An arginine on a helix of the DUF4326 domain-containing protein from Pseudoalteromonas phage J2-1 lay at the centre of the site addressed by an 87-residue minibinder. All structures and all changes in binding described here came from computation, and none was checked by experiment.

Target sequence: MKPEVINKYKEKGGVYIGRGSYWGNPYPINESIGDTREVVIAKYKHHLRKLYKEDKDKFMKELSKLSGNKLSCFCKPKPCHGDIIVEVWEILIGGHS

Starting binder sequence: MSRPERIAERLARLAKRVDAIRSRRLKRRGLRALYREIAREFSGLSEPERREAHRALMDRVALQTSAAMFMRVGNAVDRTEEKIRAQ

Backbone model:
């Protein structure tokens, strides 16, 4: 079942995907250097693909653990790295796109 | 703009169009066309040109397309380069 990103302040539980986790986004939004939300999300796509290529077996194991779970972060309702994880799950686990 | 960058721009535009297709059947057809074009364009490039085109393409699709398309394009380039190395 497809994971769903939730706001940690609104709902308890789920798999934590924030800083310090395997899924954490190392790129803070920083307008002063041009790292807008859109740019940071693009950087996270590169980061996630790097994890995949470095150790595909580990990546797929960690991704499979997300099936049927809510993904907990602080970012919603704004677009965030959790949305990227869900999209990648759909391709690699869901087998539907 | 260099030739590899022009190729990357063209491929990114195609990827963006395919990403926007809402029909599942038409999107599948579009993906096949996209993968064929990636293979064709990269096969005509030297190794340094392929490195430049790869970087330029992935940077563009990271900003311009969904994460799903980004992963698809990356995998297609990897498959193409793998075939070229096997020759």
């Amino acid at each position: 079942m497809k994971p769903e990103v939730i706001n940690k302040y609104k709902e308890k539980g789920g798999v934590y995907i924030g800083r310090g986790s395997y899924w954490g986004n190392p790129y803070p939004i920083n307008e002063s250097i041009g790292d807008t939300r859109e740019v940071v999300i693009a950087k996270y796509k590169h980061h996630l693909r790097k994890l995949y290529k470095e150790d595909k077996d580990k990546f797929m194991k960690e991704l499979s653990k997300l099936s049927g779970n809510k993904l907990s972060c602080f970012c919603k309702p704004k677009p965030c790295h959790g949305d990227i994880i869900v999209e990648v799950w759909e391709i690699l686990i869901g087998g539907h796109s | 703009m260099s030739r590899p960058e022009r190729i990357a721009e063209r491929l990114a535009r195609l990827a963006k169009r395919v990403d926007a297709i809402r029909s599942r059947r038409l999107k599948r057809r579009g993906l096949r066309a996209l993968y064929r074009e990636i293979a064709r364009e990269f096969s005509g490039l030297s190794e340094p040109e392929r490195r430049e085109a790869h970087r330029a393409l992935m940077d563009r699709v990271a900003l311009q397309t969904s994460a799903a398309m980004f992963m698809r394009v990356g995998n297609a380039v990897d498959r193409t380069e793998e075939k070229i190395r096997a020759q």

In the starting model, this arginine, target Arg49, was surrounded by Phe70, Met71, Gly74, Asn75 and Asp78 of the binder's fourth helix. Binder Ala67 and Ala68, at the beginning of that helix, made backbone hydrogen bonds to target Glu87. The third helix and the loop after it met target Ala42, Lys45 and His46. Each variant carried one edit and was compared with the working design, the best sequence up to that point, initially the starting binder.

L45M was predicted to be tolerated, with essentially no change in binding. This binder loop position made no lasting contact with the target as either leucine or methionine, and the working design kept leucine.

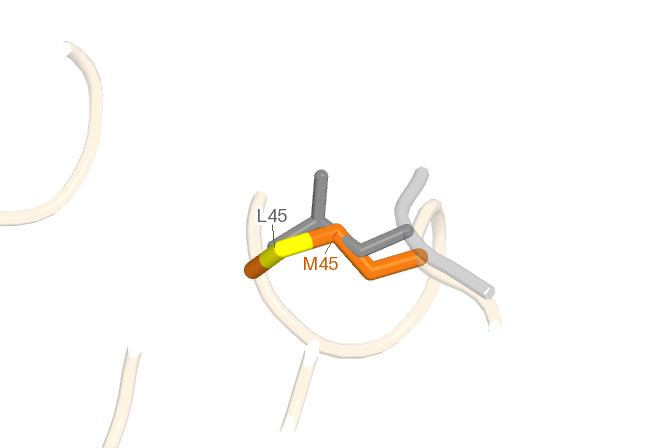
The L45M edit, with the old side chain gray and the new one orange; target residues, blue in other close-ups, were too distant to be drawn. Only one of the repeated predictions is pictured each time, with dashes for its possible hydrogen bonds; the text goes by what most predictions agree on, which may be fewer bonds.

M71R was predicted to be severely damaging. Binder Met71, in the fourth helix, had rested against target Arg49, Tyr52 and Val88, whereas the variant could not be placed reliably on the target. A positive charge was probably ill suited to a largely nonpolar pocket bordered by another arginine.

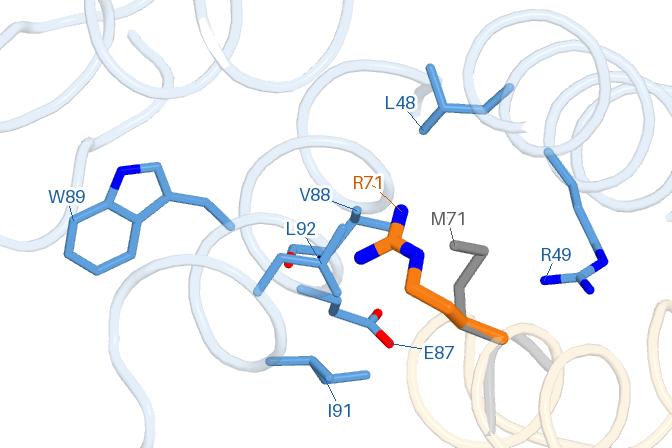
The M71R variant laid onto the earlier design's pose, among target residues including Arg49, Val88 and Ile91.

For F70T, the prediction was also strongly damaging. The ring of binder Phe70 had lain across target Lys45, His46 and Arg49, and with threonine no dependable binding mode emerged. Lysine and arginine offer hydrocarbon stems beneath their charged tips, which a short, polar side chain presumably could not cover as the ring had.

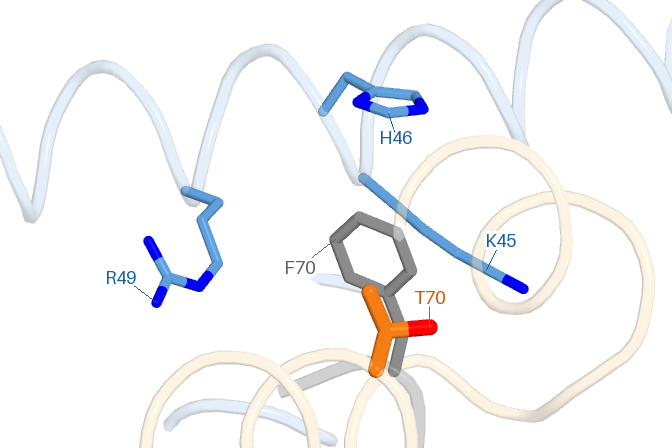
The F70T edit beside target Lys45, His46 and Arg49.

M71F was predicted to be advantageous, and this variant became the working design. Phenylalanine kept the methionine's contacts with target Arg49, Tyr52 and Val88 and extended to Leu48, Ile91 and Leu92. Binder Arg72 also gained packing against target Ile91 and a hydrogen bond to the backbone of His96. The broad, rigid ring appeared to fill the hydrophobic pocket between the target helices more completely.

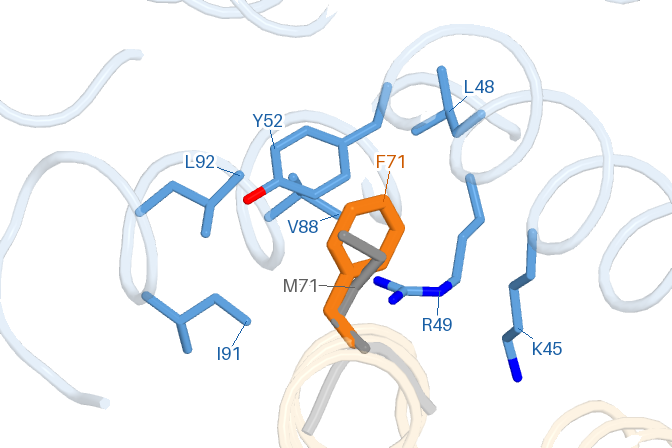
The M71F edit among target Leu48, Arg49, Tyr52, Val88, Ile91 and Leu92.

The T65S edit was tolerated, leaving predicted binding about the same, and was not adopted. Binder residue 65, in the loop between the third and fourth helices, hydrogen-bonded to target Lys45 through its backbone, which serine did as well as threonine. An added contact between binder Phe71 and target Phe59 brought no evident benefit.

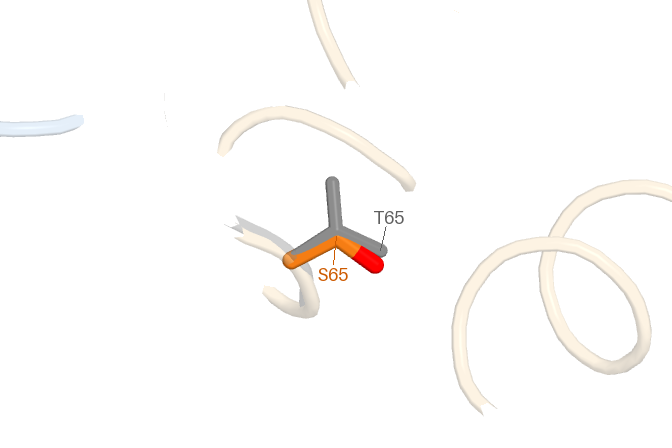
The T65S edit, with no target residue near enough to be drawn.

G74V was computed to be highly damaging. Binder Gly74, in the fourth helix, had made a backbone hydrogen bond to target Arg49, while valine packed against Arg49 and Tyr52. The arginine lost its contacts with binder Phe71, Asn75 and Asp78, including the salt bridge. New hydrogen bonds from binder His54 to target Arg49 and from binder Asn75 to target Tyr52 did not compensate. Valine seemed to occupy space that the arginine needed to reach its partners.

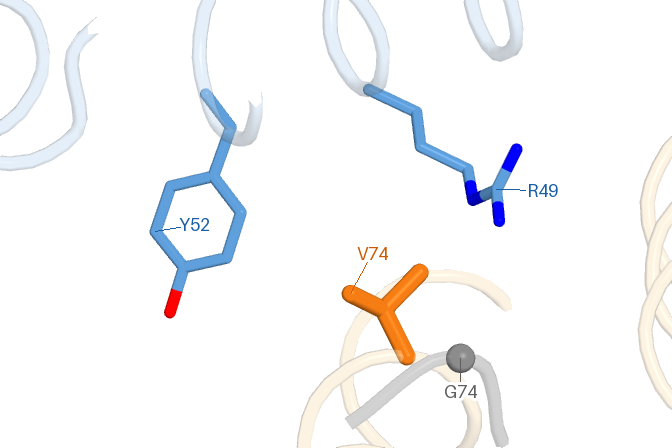
The G74V edit next to target Arg49 and Tyr52.

With D59E, predicted binding hardly moved, so the edit was tolerated but not retained. Binder Asp59, in the third helix, had hydrogen-bonded to target His46, and the longer glutamate only grazed it. That bond therefore probably contributed little.

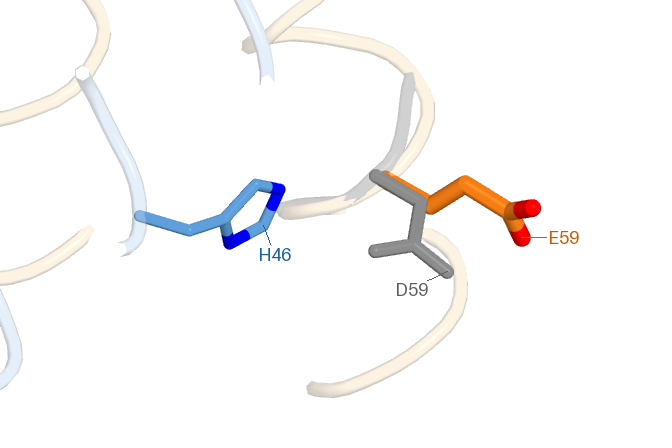
The D59E edit near target His46.

F71N was predicted to be damaging. Asparagine formed a hydrogen bond to target Arg49 but gave up the ring's packing throughout the pocket. Binder Ala67 also lost its packing against target Lys45 and Ile84, and binder Ala68 its bond to target Glu87, although binder Leu63 picked up target Val39. Together with M71R, this suggested that polar groups were a poor substitute for hydrophobic bulk at position 71.

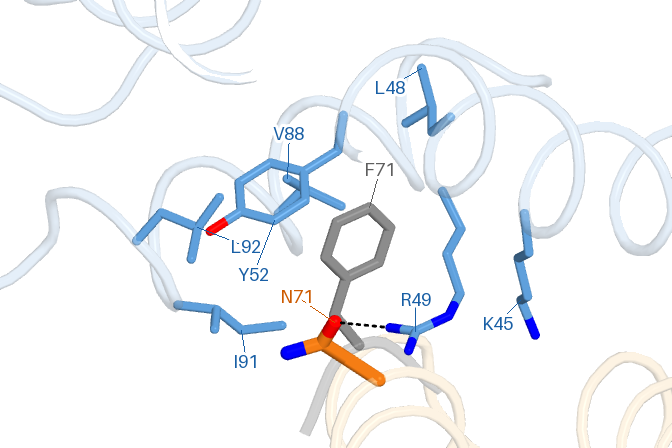
The F71N edit with target Leu48, Arg49, Tyr52, Val88, Ile91 and Leu92.

The prediction for A67D was severely damaging. Binder Ala67 had nestled against target Lys45, Ile84 and Glu87 while its backbone bonded to Glu87, and the aspartate variant yielded no trustworthy complex. A larger, negatively charged group in this confined spot would probably be both stripped of water and repelled by the glutamate.

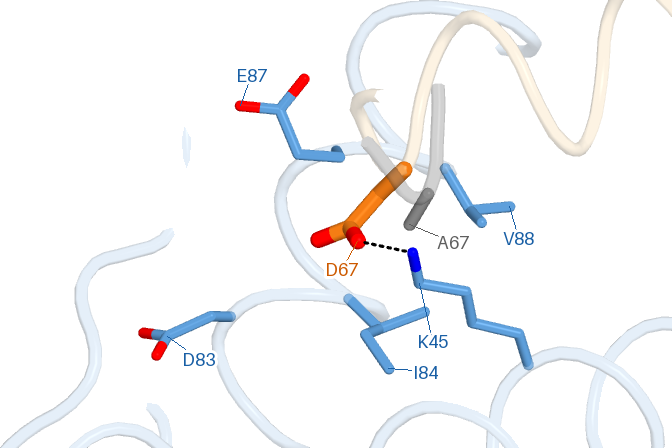
The A67D edit among target Lys45, Asp83, Ile84, Glu87 and Val88.

N75D was predicted to be tolerated, with no clear gain or loss, and the working design stayed as it was. At this fourth-helix position, a hydrogen bond to target Arg49 became a salt bridge. Binder Arg72 gained a bond to the backbone of target Ser97 but left Ile91, and binder Ala68 lost its bond to target Glu87. These changes may have cancelled out, or another acid may have offered little to an arginine already paired with binder Asp78.

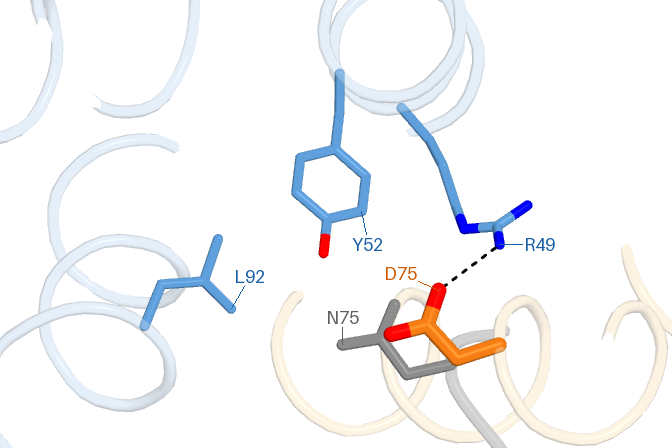
The N75D edit alongside target Arg49, Tyr52 and Leu92.

T65Y had a damaging effect on predicted binding. Tyrosine preserved the backbone hydrogen bond from this binder loop residue to target Lys45, so the contacts did not account for the result. Since serine had been tolerated, the loop may have accommodated small side chains more readily than a bulky ring.

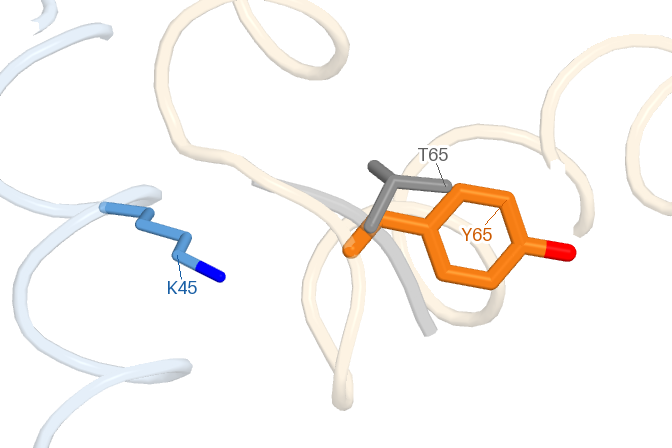
The T65Y edit near target Lys45.

A67S was predicted to be damaging. Serine retained packing against target Ile84 and Glu87 and the backbone bond to Glu87, and its hydroxyl added another bond to that glutamate, but packing against target Lys45 disappeared. The penalty was smaller than with aspartate, consistent with a snug site that preferred a methyl group and disfavored charge more than a neutral polar group.

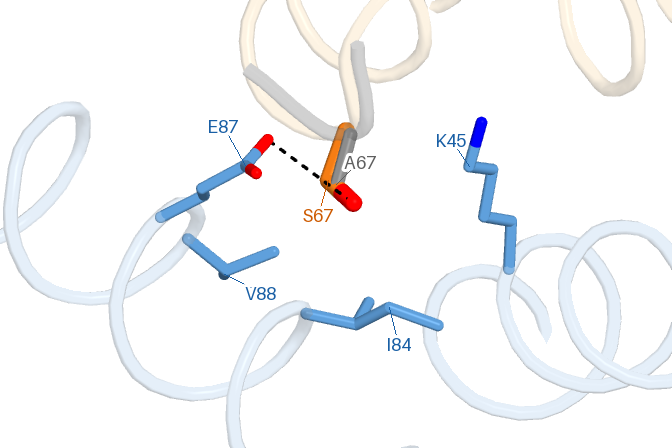
The A67S edit with target Lys45, Ile84, Glu87 and Val88.

For F70W, the computed effect was very damaging. Whereas binder Phe70 had covered target Lys45, His46 and Arg49, the tryptophan variant had no well-defined position on the target. Aromatic character alone was apparently insufficient, and the larger indole may not have fitted the available space.

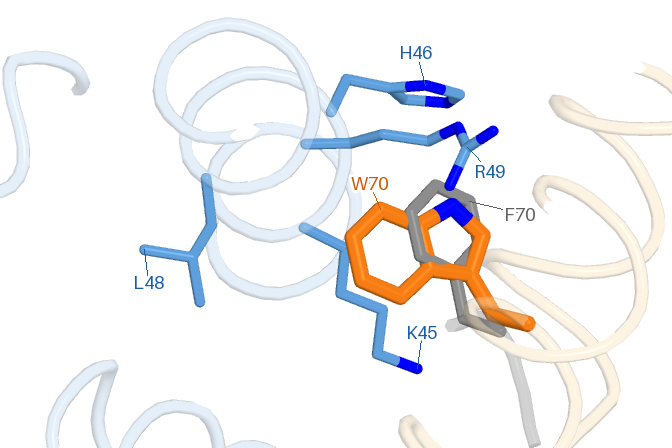
The F70W edit beside target Lys45, His46, Leu48 and Arg49.

S66M came out as damaging in the prediction. Binder Ser66, in the loop just before the fourth helix, had only brushed target Lys45 and Glu87, while methionine packed against Glu87. This added contact did not explain the decline. Serine often caps the beginning of a helix, and losing such a role was one possible cause.

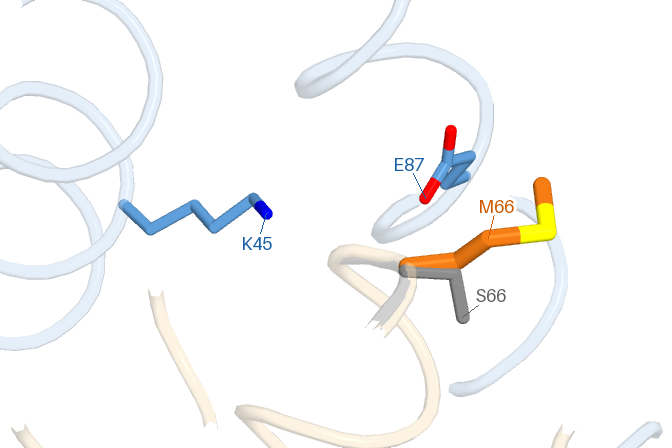
The S66M edit near target Lys45 and Glu87.

F70R was predicted to be strongly damaging. The packing of binder Phe70 against target Lys45, His46 and Arg49 gave way to a model too uncertain for contacts to be assigned. Arginine would bring positive charge into an already basic patch, making repulsion a plausible contributor, along with loss of the ring.

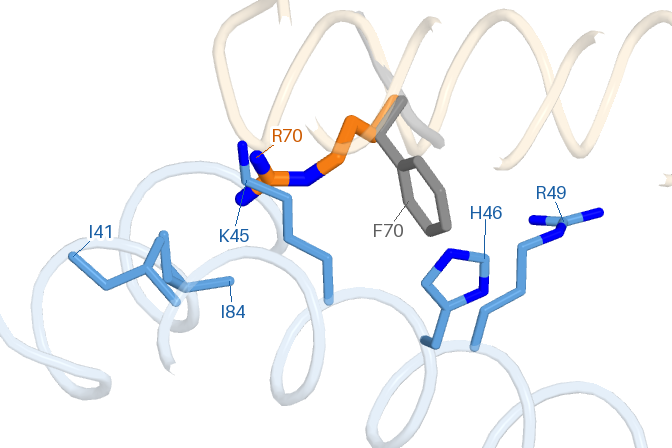
The F70R variant laid onto the earlier design's pose, with target Ile41, Lys45, His46, Arg49 and Ile84.

N75M was predicted to be advantageous and joined M71F in the working design. Binder residue 75 exchanged its hydrogen bond to target Arg49 for packing against Tyr52 and Leu92. Meanwhile, binder His54 formed a hydrogen bond to Arg49, and binder Phe71 reached target Phe59. Lying one helical turn from Phe71, methionine probably extended the same hydrophobic patch while the arginine remained supplied with polar partners.

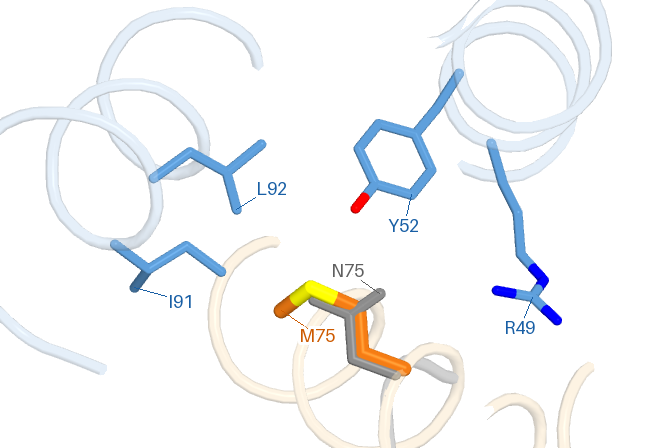
The N75M edit among target Arg49, Tyr52, Ile91 and Leu92.

F70A was computed to be damaging relative to this working design and was not kept. Alanine made only glancing contact with target Lys45 and Arg49, where phenylalanine had packed against both and against His46. The methyl group was presumably too short to cover that surface. The decline was milder than for the other replacements of Phe70, although those had been made in earlier working designs.

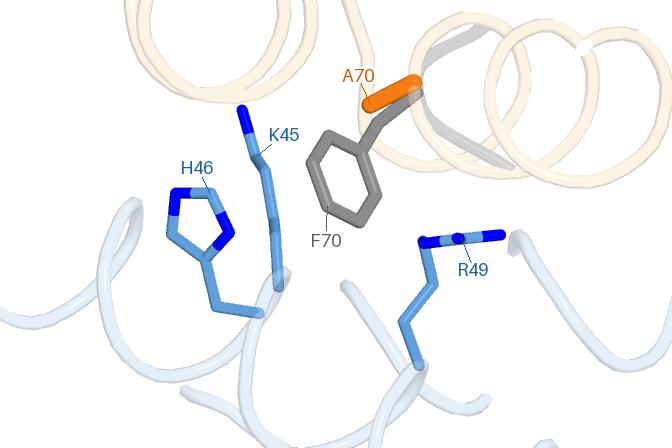
The F70A edit next to target Lys45, His46 and Arg49.

The best design overall combined M71F and N75M. It was predicted to bind far better than the starting binder, and its interface was modelled with confidence.

Final binder sequence: MSRPERIAERLARLAKRVDAIRSRRLKRRGLRALYREIAREFSGLSEPERREAHRALMDRVALQTSAAMFFRVGMAVDRTEEKIRAQ

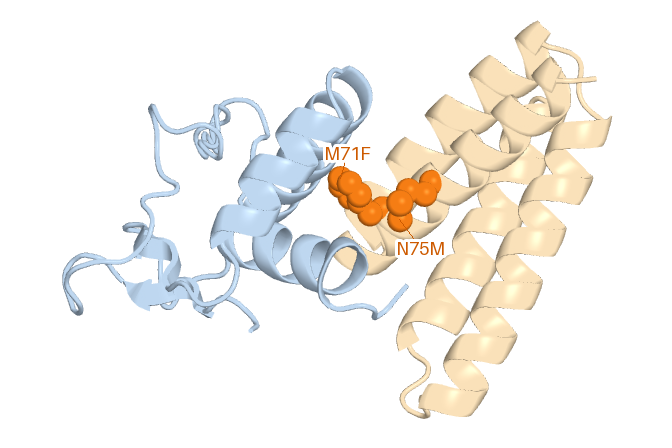
The whole final complex, with the target pale blue, the binder pale orange and the side chains changed by M71F and N75M as orange spheres.

Taken together, the predictions favored a binder whose fourth helix presented well-fitted nonpolar side chains. Binder position 71 did best with phenylalanine in the pocket formed by target Leu48, Arg49, Tyr52, Phe59, Val88, Ile91 and Leu92, and position 75 with methionine over the adjoining Tyr52 and Leu92. Binder position 70 favored phenylalanine across target Lys45, His46 and Arg49, since the smaller, larger and charged replacements all fared worse. Small residues mattered as well: alanine at binder position 67 beside target Ile84 and Glu87, and glycine at 74, which apparently left room for target Arg49 to pair with binder Asp78.

Conservative edits at binder positions 45, 59 and 65 made little predicted difference. The predictions argued against polar or charged side chains at 67, 70 and 71, and against added bulk at 74 or at loop positions 65 and 66. New side-chain hydrogen bonds or salt bridges at the edited positions brought no computed gain, whereas fuller coverage of the target's hydrophobic surface did, provided that target Arg49 kept its space and its polar partners.